# Reading a minibinder's interface with a mussel cystatin

The starting design is a helical minibinder of 81 residues, set against a cystatin domain-containing protein from the freshwater mussel family Unionidae.

Target, possibly one domain of the full protein: MARMCGGIGEEMKPTEKVHSMIAEFREEIEQKTGKNFAEFEALKFASQLVAGTNYFIKIKVGPSECIHVRLYEALPHTHEPVKLNAILEGRKIEDAIDYF

Starting design: SNKRKAFKILMGFFQMLLDHLEVQGYKGYDFWKNIYKKVKKSGDLALARQKIEEAIKHVKTTEKNKKEFLKGVEETIKYYQ

Here is the predicted structure of the unmutated complex.
Amino acid sequence: MARMCGGIGEEMKPTEKVHSMIAEFREEIEQKTGKNFAEFEALKFASQLVAGTNYFIKIKVGPSECIHVRLYEALPHTHEPVKLNAILEGRKIEDAIDYF
Amino acid sequence: SNKRKAFKILMGFFQMLLDHLEVQGYKGYDFWKNIYKKVKKSGDLALARQKIEEAIKHVKTTEKNKKEFLKGVEETIKYYQ
Repeated sequence: MARMCGGIGEEMKPTEKVHSMIAEFREEIEQKTGKNFAEFEALKFASQLVAGTNYFIKIKVGPSECIHVRLYEALPHTHEPVKLNAILEGRKIEDAIDYF
Repeated sequence: SNKRKAFKILMGFFQMLLDHLEVQGYKGYDFWKNIYKKVKKSGDLALARQKIEEAIKHVKTTEKNKKEFLKGVEETIKYYQ
């Protein structure tokens, strides 16, 4: 990264919007990872304004396991749906949310 | 109407700014939330544009991202003229 001023925010408790987004994307996430998660609960998220919004969401998927996902919400005038842009598997509950 | 469509889209831009001000811990968040409510009640497209341009100054992000955001606001207004 040329500059660190893109502004990934602090880790925050999930909002209802975040809970709704991961519920909508659960099927796609399970398909892309090839897994059927017994647990699927957002624990934290961070966000970043980037001509739209990147959401970095920590999701508990097992007793000792998380995944991190990046969802992208484009600017309102595009009328584009939110997109799943990245998944990091094999994360621990205590891992910090980092840019990816 | 086209003005109503443009106004609704601009209120989406404004909501996105509010969300960022909130998660960034900006102390003026409640002030801007109240302005958002007043603008939404007004239905005034020009007022919405003005307040969006004022609010974005307080969001922590790059100047490039602010320019792209405001370009989207301008494109919306132009499209629905």

The binder's first helix runs from the target's P76 and H77, past its L49, to its M12 and F45. The fourth helix and the loop before it also meet target L49, while that helix reaches on to target L75 and H77.

Every structure and outcome here is a model's prediction, untested by experiment. Each candidate makes a few swaps in the template, the best design so far.

## The first helix and the target's strand

Binder V23 rests on target M12 and F45, while binder Q24 grazes target G7. If we introduce V23H and Q24H, should we expect improvement? Yes, a large one is predicted, and this becomes the template. H23 keeps valine's contacts, hydrogen-bonds to target S47 and pairs its backbone with target E10. H24 lies along target G7, I8 and G9, bonding to the G7 backbone. Histidine can both pack and hydrogen-bond, which may suit this partly polar patch, though the swaps share the credit.

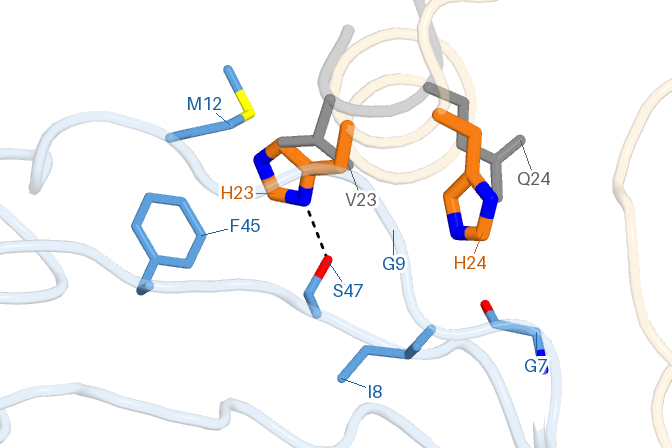
V23H and Q24H near target G7, M12, F45 and S47, with old side chains gray, new ones orange and target residues blue. Only one of the repeated predictions is pictured each time, with dashes for its possible hydrogen bonds; the description keeps to bonds found in a majority of the models.

Binder H20 leans on target L49, and H23 on target M12, F45 and S47. How does a candidate with H20N and H23A compare? It falls short in predicted affinity. N20 hydrogen-bonds to target S47 and T53, but A23 keeps only target F45, and binder D19 now sits near the like-charged target E73. The new bonds apparently cannot repay these costs.

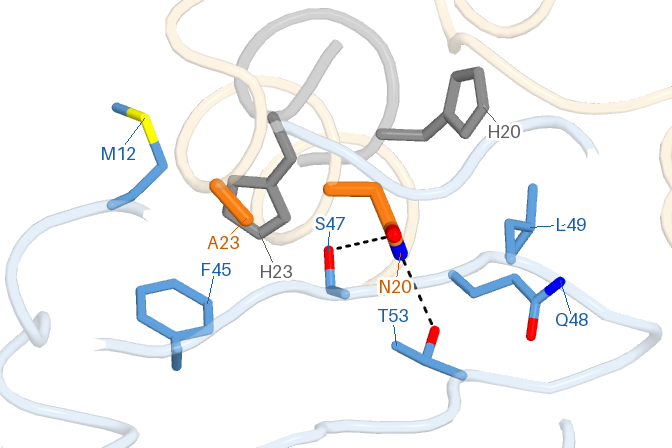
H20N and H23A among target M12, F45, S47, L49 and T53.

Binder H24 follows the target's G7 loop, and binder F69 covers target L49 and L75. Tighter or looser after H24R and F69L? Far looser, by prediction, with no reliable placement on the target. Leucine may underfill the phenylalanine's site, or arginine may fit the loop poorly.

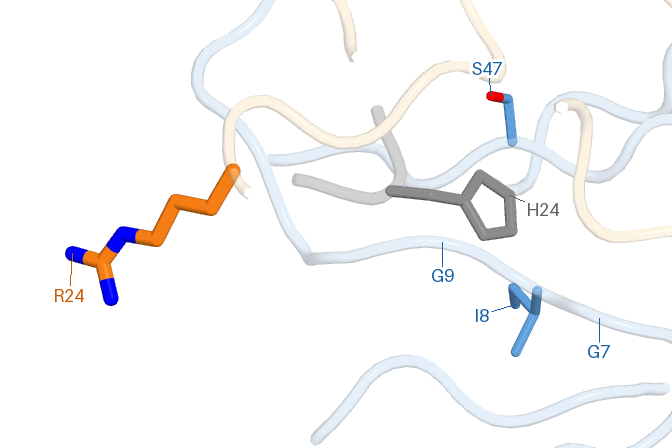
H24R laid onto the earlier design's pose, beside target G7, I8 and G9.

Binder M16 touches target L49, G52 and L75, and binder T61 bonds to the target's L49 backbone. What's the verdict on M16A and T61I, with H23V and H24Q undoing both added histidines? Strongly unfavorable in the model, which finds no convincing pose. The start docks with V23 and Q24, so suspicion falls on alanine's lost bulk and isoleucine's lack of a hydroxyl.

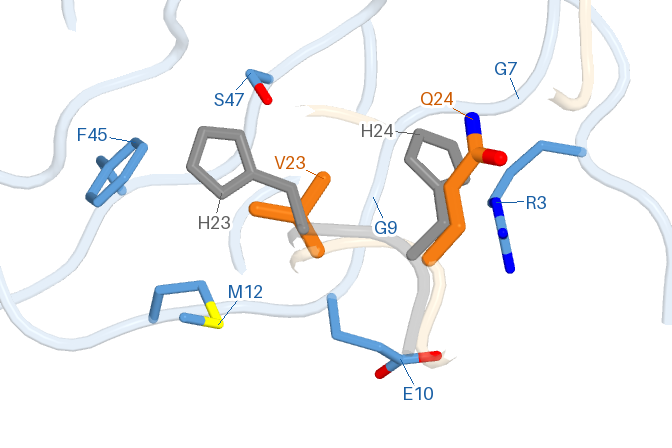
H23V and H24Q near target G7, E10, M12, F45 and S47.

Binder H23 bonds to target S47, V59 touches target L49, N65 touches target V50, and G72 skims target H77. Would a candidate with H23Q, V59K, N65S and G72D beat the template? Probably not: it is predicted to fall far short, and its docking is uncertain. Putting a charge beside a leucine could hurt, but no swap can be singled out.

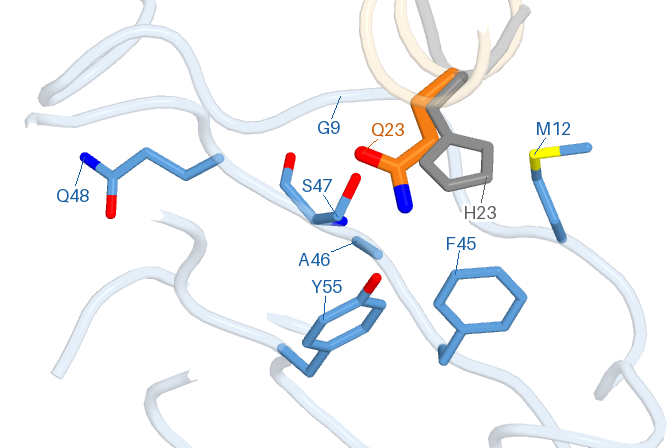
H23Q laid onto the earlier design's pose, near target M12, F45 and S47.

## Around the target's L49 and L75

Binder M16 spans target L49, G52 and L75, while binder E68 brushes target A51 and L75. Should M16I and E68D improve things? No, expect a decline. I16 packs only against target P76, and D68 against target A51. Branched isoleucine probably cannot follow the surface as the longer, flexible methionine does.

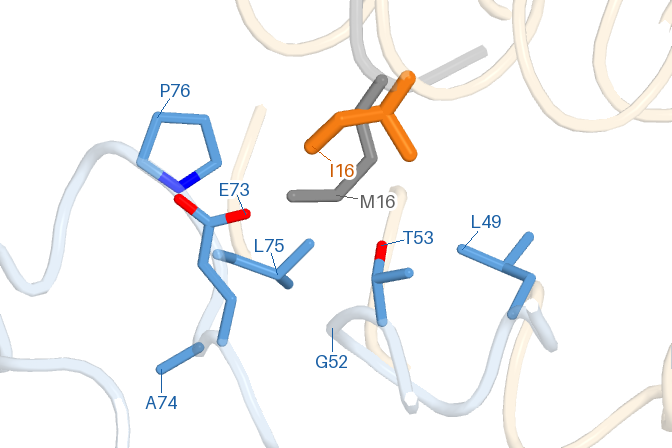
M16I among target L49, G52, L75 and P76.

Beside that same M16, binder L17 just reaches target L49; binder N65 and G72 lie by target V50 and H77. How do M16F, L17R, N65D and G72N measure up? Far below the template in predicted affinity, without a trustworthy pose. A rigid ring and new charges may disturb this largely nonpolar area.

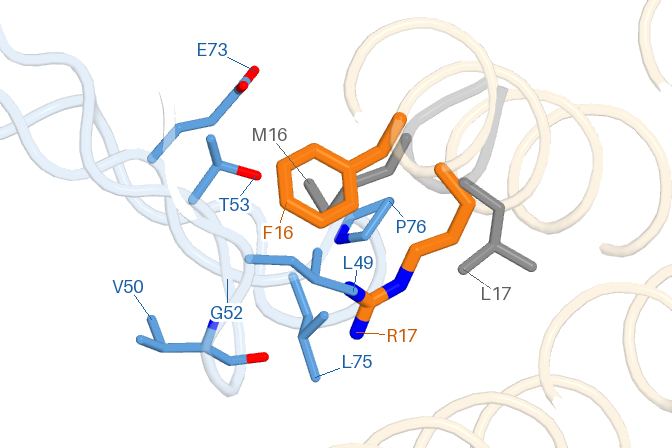
M16F and L17R laid onto the earlier design's pose, near target L49, G52 and L75.

Binder H20 and V59 both press on target L49, while binder D19 and G25 graze target Y55 and E10, respectively. Tighter or looser with D19S, H20M, G25Q and V59A? Much looser, the model says. M20 lies along target S47, Q48 and L49, and Q25 meets target E10, but S19 drifts clear and A59 scarcely reaches the leucine. Thinner packing there, or losing a flexible loop glycine, may outweigh the gains.

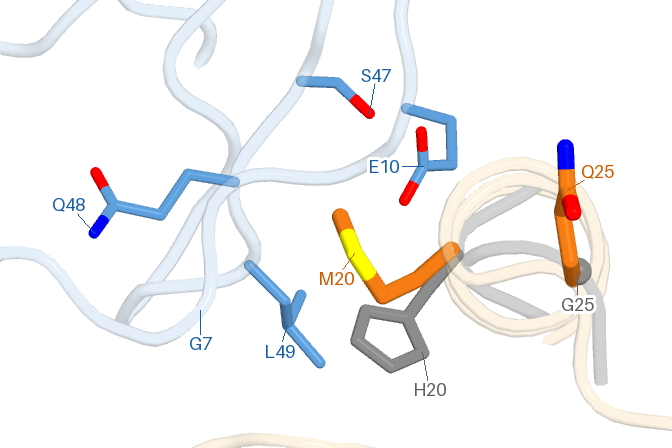
H20M and G25Q near target E10, S47, Q48 and L49.

Binder F13 covers target L75, P76 and H77, and binder H20 meets target L49. What's the verdict on F13L and H20D? Much weaker predicted binding. L13 misses target H77, binder I9 loses target P76, and binder E75 loses its bond to target H77. The smaller side chain may loosen this whole corner, while D20 leaves a charge against the target's leucine.

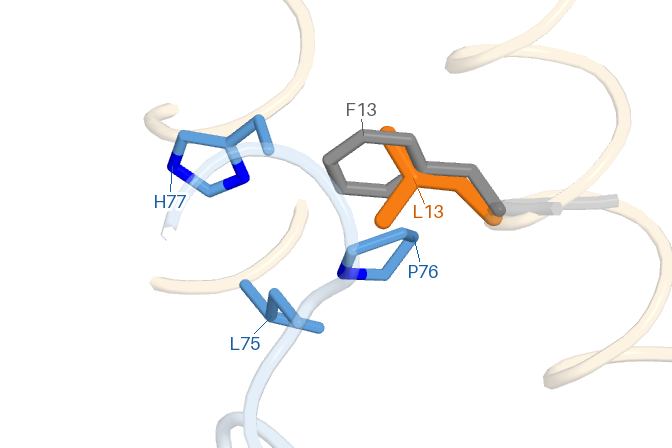
F13L against target L75, P76 and H77.

Next to F13, binder I9 contacts target P76, H77 and H79. Would I9Y and F13W beat the template? Probably not: the prediction is far worse, with no settled binding position. Two enlarged side chains on neighboring helical turns may crowd the target.

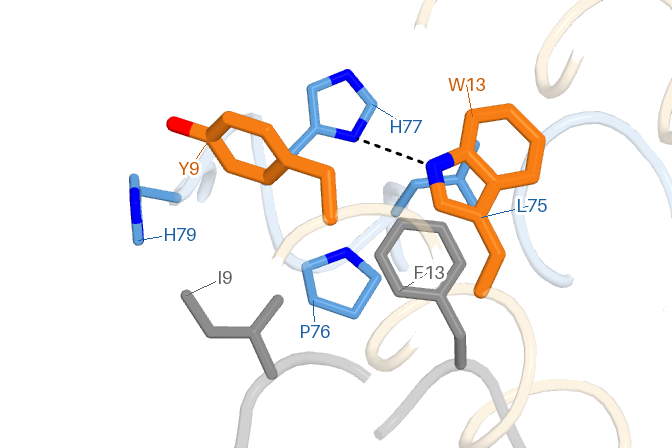
I9Y and F13W beside target L75, P76, H77 and H79.

## The rim and the surfaces beyond it

Binder H24 lies on target G7, I8 and G9, whereas binder Y36, L47 and K64 make no lasting target contact. Should we expect H24Q, Y36F, L47E and K64E to help? Yes, improvement is expected, and this is the new template. Q24 only brushes target E10, the other three stay clear, and binder H20 regains target T53. The contacts don't explain the gain, but H24 appears dispensable, which points to H23 as the useful member of the original pair.

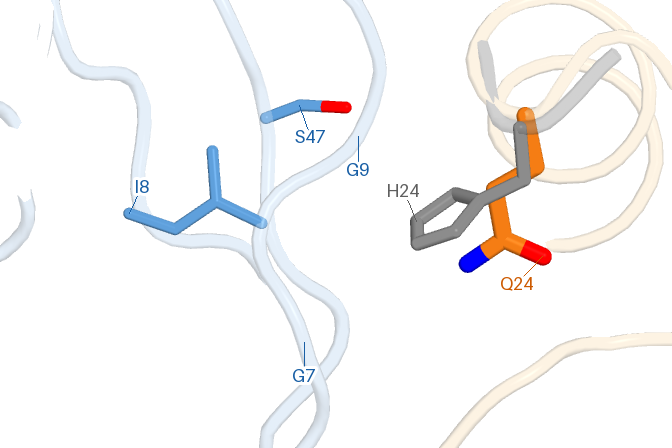
H24Q beside target G7, I8, G9 and S47.

Binder H20 and H23 now bond to target T53 and S47, respectively; G12 grazes target P76, and K71 is clear of the target. How do G12E, H20N, H23A and K71E compare? They fall far short in predicted binding. E12 reaches target P76, and binder D19 forms a salt bridge with target K17. Yet N20, though still bonded to target T53, covers less of the strand, and A23 again keeps only target F45. Losing both rings is the likely cost.

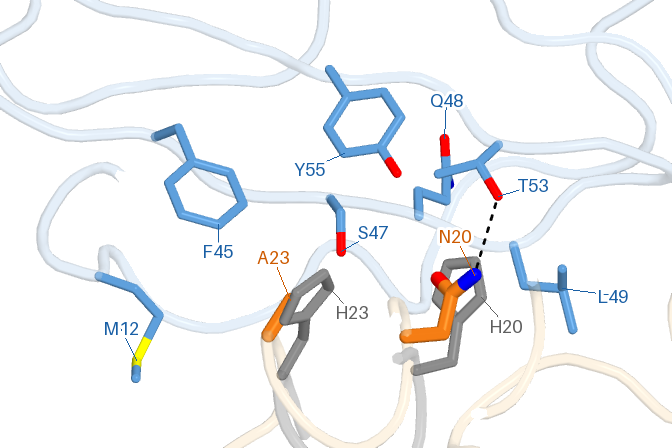
H20N and H23A near target M12, F45, S47, L49 and T53.

Binder G72 skims target H77, to which binder E75 hydrogen-bonds. Tighter or looser after G72A and E75K? Far looser, as modelled. A72 packs against that histidine, but K75 makes no steady contact, and lysine cannot accept a hydrogen bond as glutamate does. Binder H23 also loses target E10 and M12, and V59 loses target L49, suggesting that the whole binder shifts.

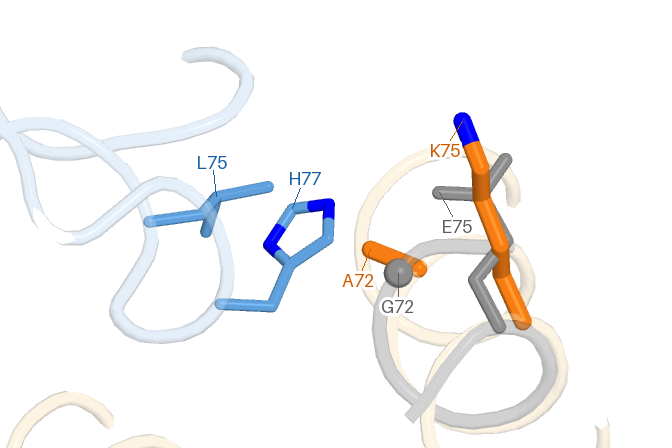
G72A and E75K beside target L75 and H77.

Binder G12 sits just off target P76, and binder E68 just off target A51 and L75. What's the verdict on G12E and E68A? Favorable: binding is predicted to strengthen, and both swaps join the template. E12 packs on the proline and A68 stays marginal, though binder I9 loses target H79. Replacing a helical glycine may steady the helix, and alanine removes a charge near nonpolar residues; either could help.

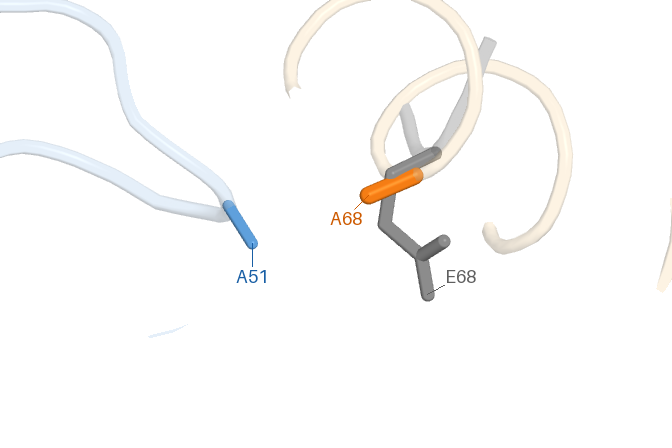
E68A beside target A51.

Binder M11, N34, A46 and K57 have no steady contact with the target. Would M11V, N34K, A46K and K57N beat the template? Most likely yes, by prediction, so they carry forward. The new residues also stay off the target, leaving the gain unexplained by contacts. An effect on the binder's own fold is possible.

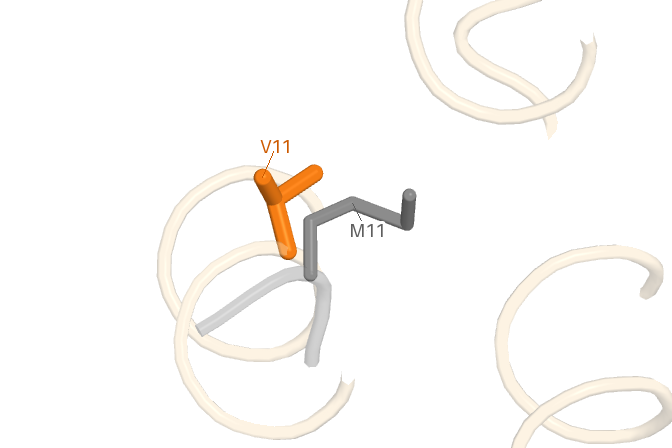
M11V, with no target residue close enough to be drawn.

## Along the first helix

Binder F13 and M16 together cover target G52, L75, P76 and H77. Binder Q24 brushes the target's G7 loop, and T76 its H77. Should F13Q, M16N, Q24F and T76N bring improvement? No, expect a steep decline, with no dependable pose. Polar amides at 13 and 16 probably strip away much of the hydrophobic contact.

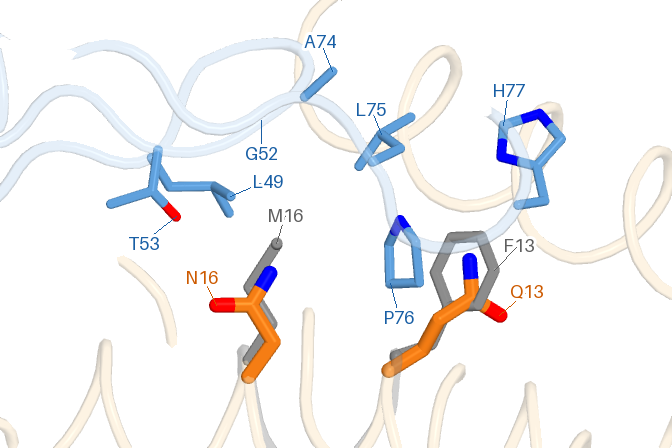
F13Q and M16N laid onto the earlier design's pose, near target G52, L75, P76 and H77.

Binder E12 rests on target P76, and F13 on target L75, P76 and H77. Where do E12K and F13M stand against the template? Far behind in predicted affinity. K12 keeps the proline, but M13 misses target H77 and binder I9 loses target P76. This echoes the leucine candidate and suggests the phenyl ring matters, though the charge reversal may contribute.

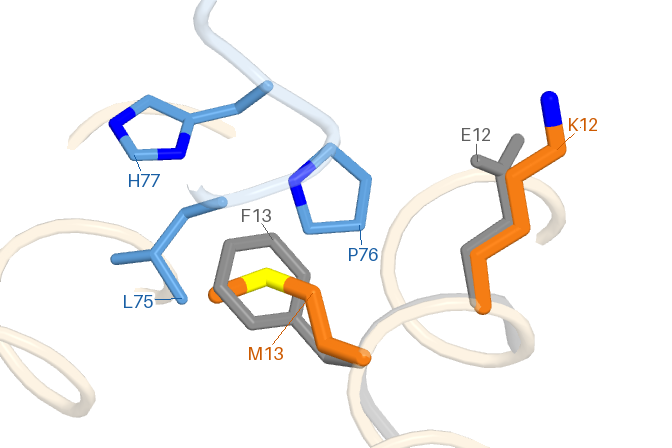
E12K and F13M beside target L75, P76 and H77.

Binder Q24 lightly touches target G7, G9 and E10, and binder K60 target M4 and G7. Tighter or looser with Q24E and K60Q? Much looser in the prediction, which yields no credible pose. Both swaps make the binder more negative, and E24 could repel target E10, but such light contacts hardly explain so large a drop.

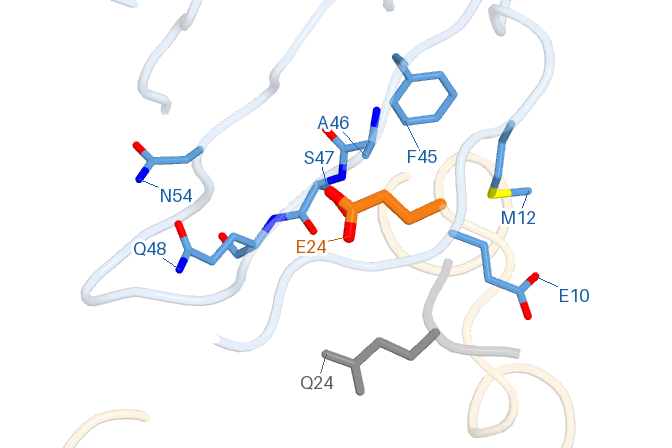
Q24E laid onto the earlier design's pose, near target E10, M12, F45 and S47.

## The whole interface

The best design carries M11V, G12E, V23H, N34K, Y36F, A46K, L47E, K57N, K64E and E68A. It is predicted to bind far better than the start, through a confidently modelled interface.

Its sequence: SNKRKAFKILVEFFQMLLDHLEHQGYKGYDFWKKIFKKVKKSGDLKEARQKIEEAINHVKTTEENKKAFLKGVEETIKYYQ

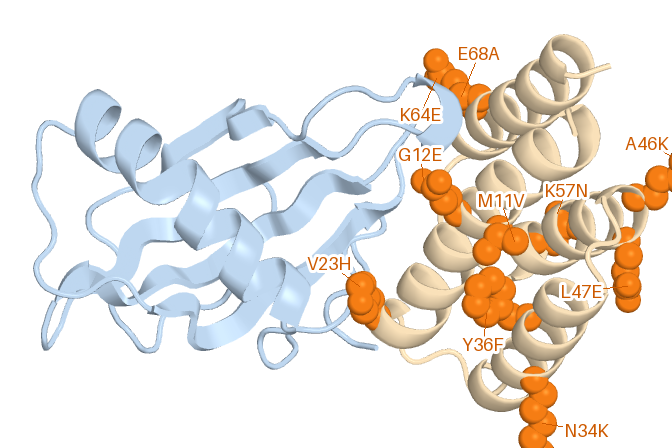
The final complex, with the target pale blue, the binder pale orange and side chains that differ from the start as orange spheres.

What does this target want? Since the swaps always come in groups, each preference is an inference. Around target L75, P76 and H77, the predictions favor binder I9, a phenyl ring at 13 and flexible, nonpolar methionine at 16, with E12 alongside and E75 hydrogen-bonding to target H77. Along the target's strand, they favor histidines at 20 and 23, which combine packing with bonds to target T53 and S47. Around target L49, they favor nonpolar V59 and F69, plus T61 and N65 to bond with its backbone.

The predictions argue against shrinking or enlarging F13 and M16, making them polar, or giving up either histidine. They also discourage new charges beside target L49, an acid near target E10, and lysine at binder position 75.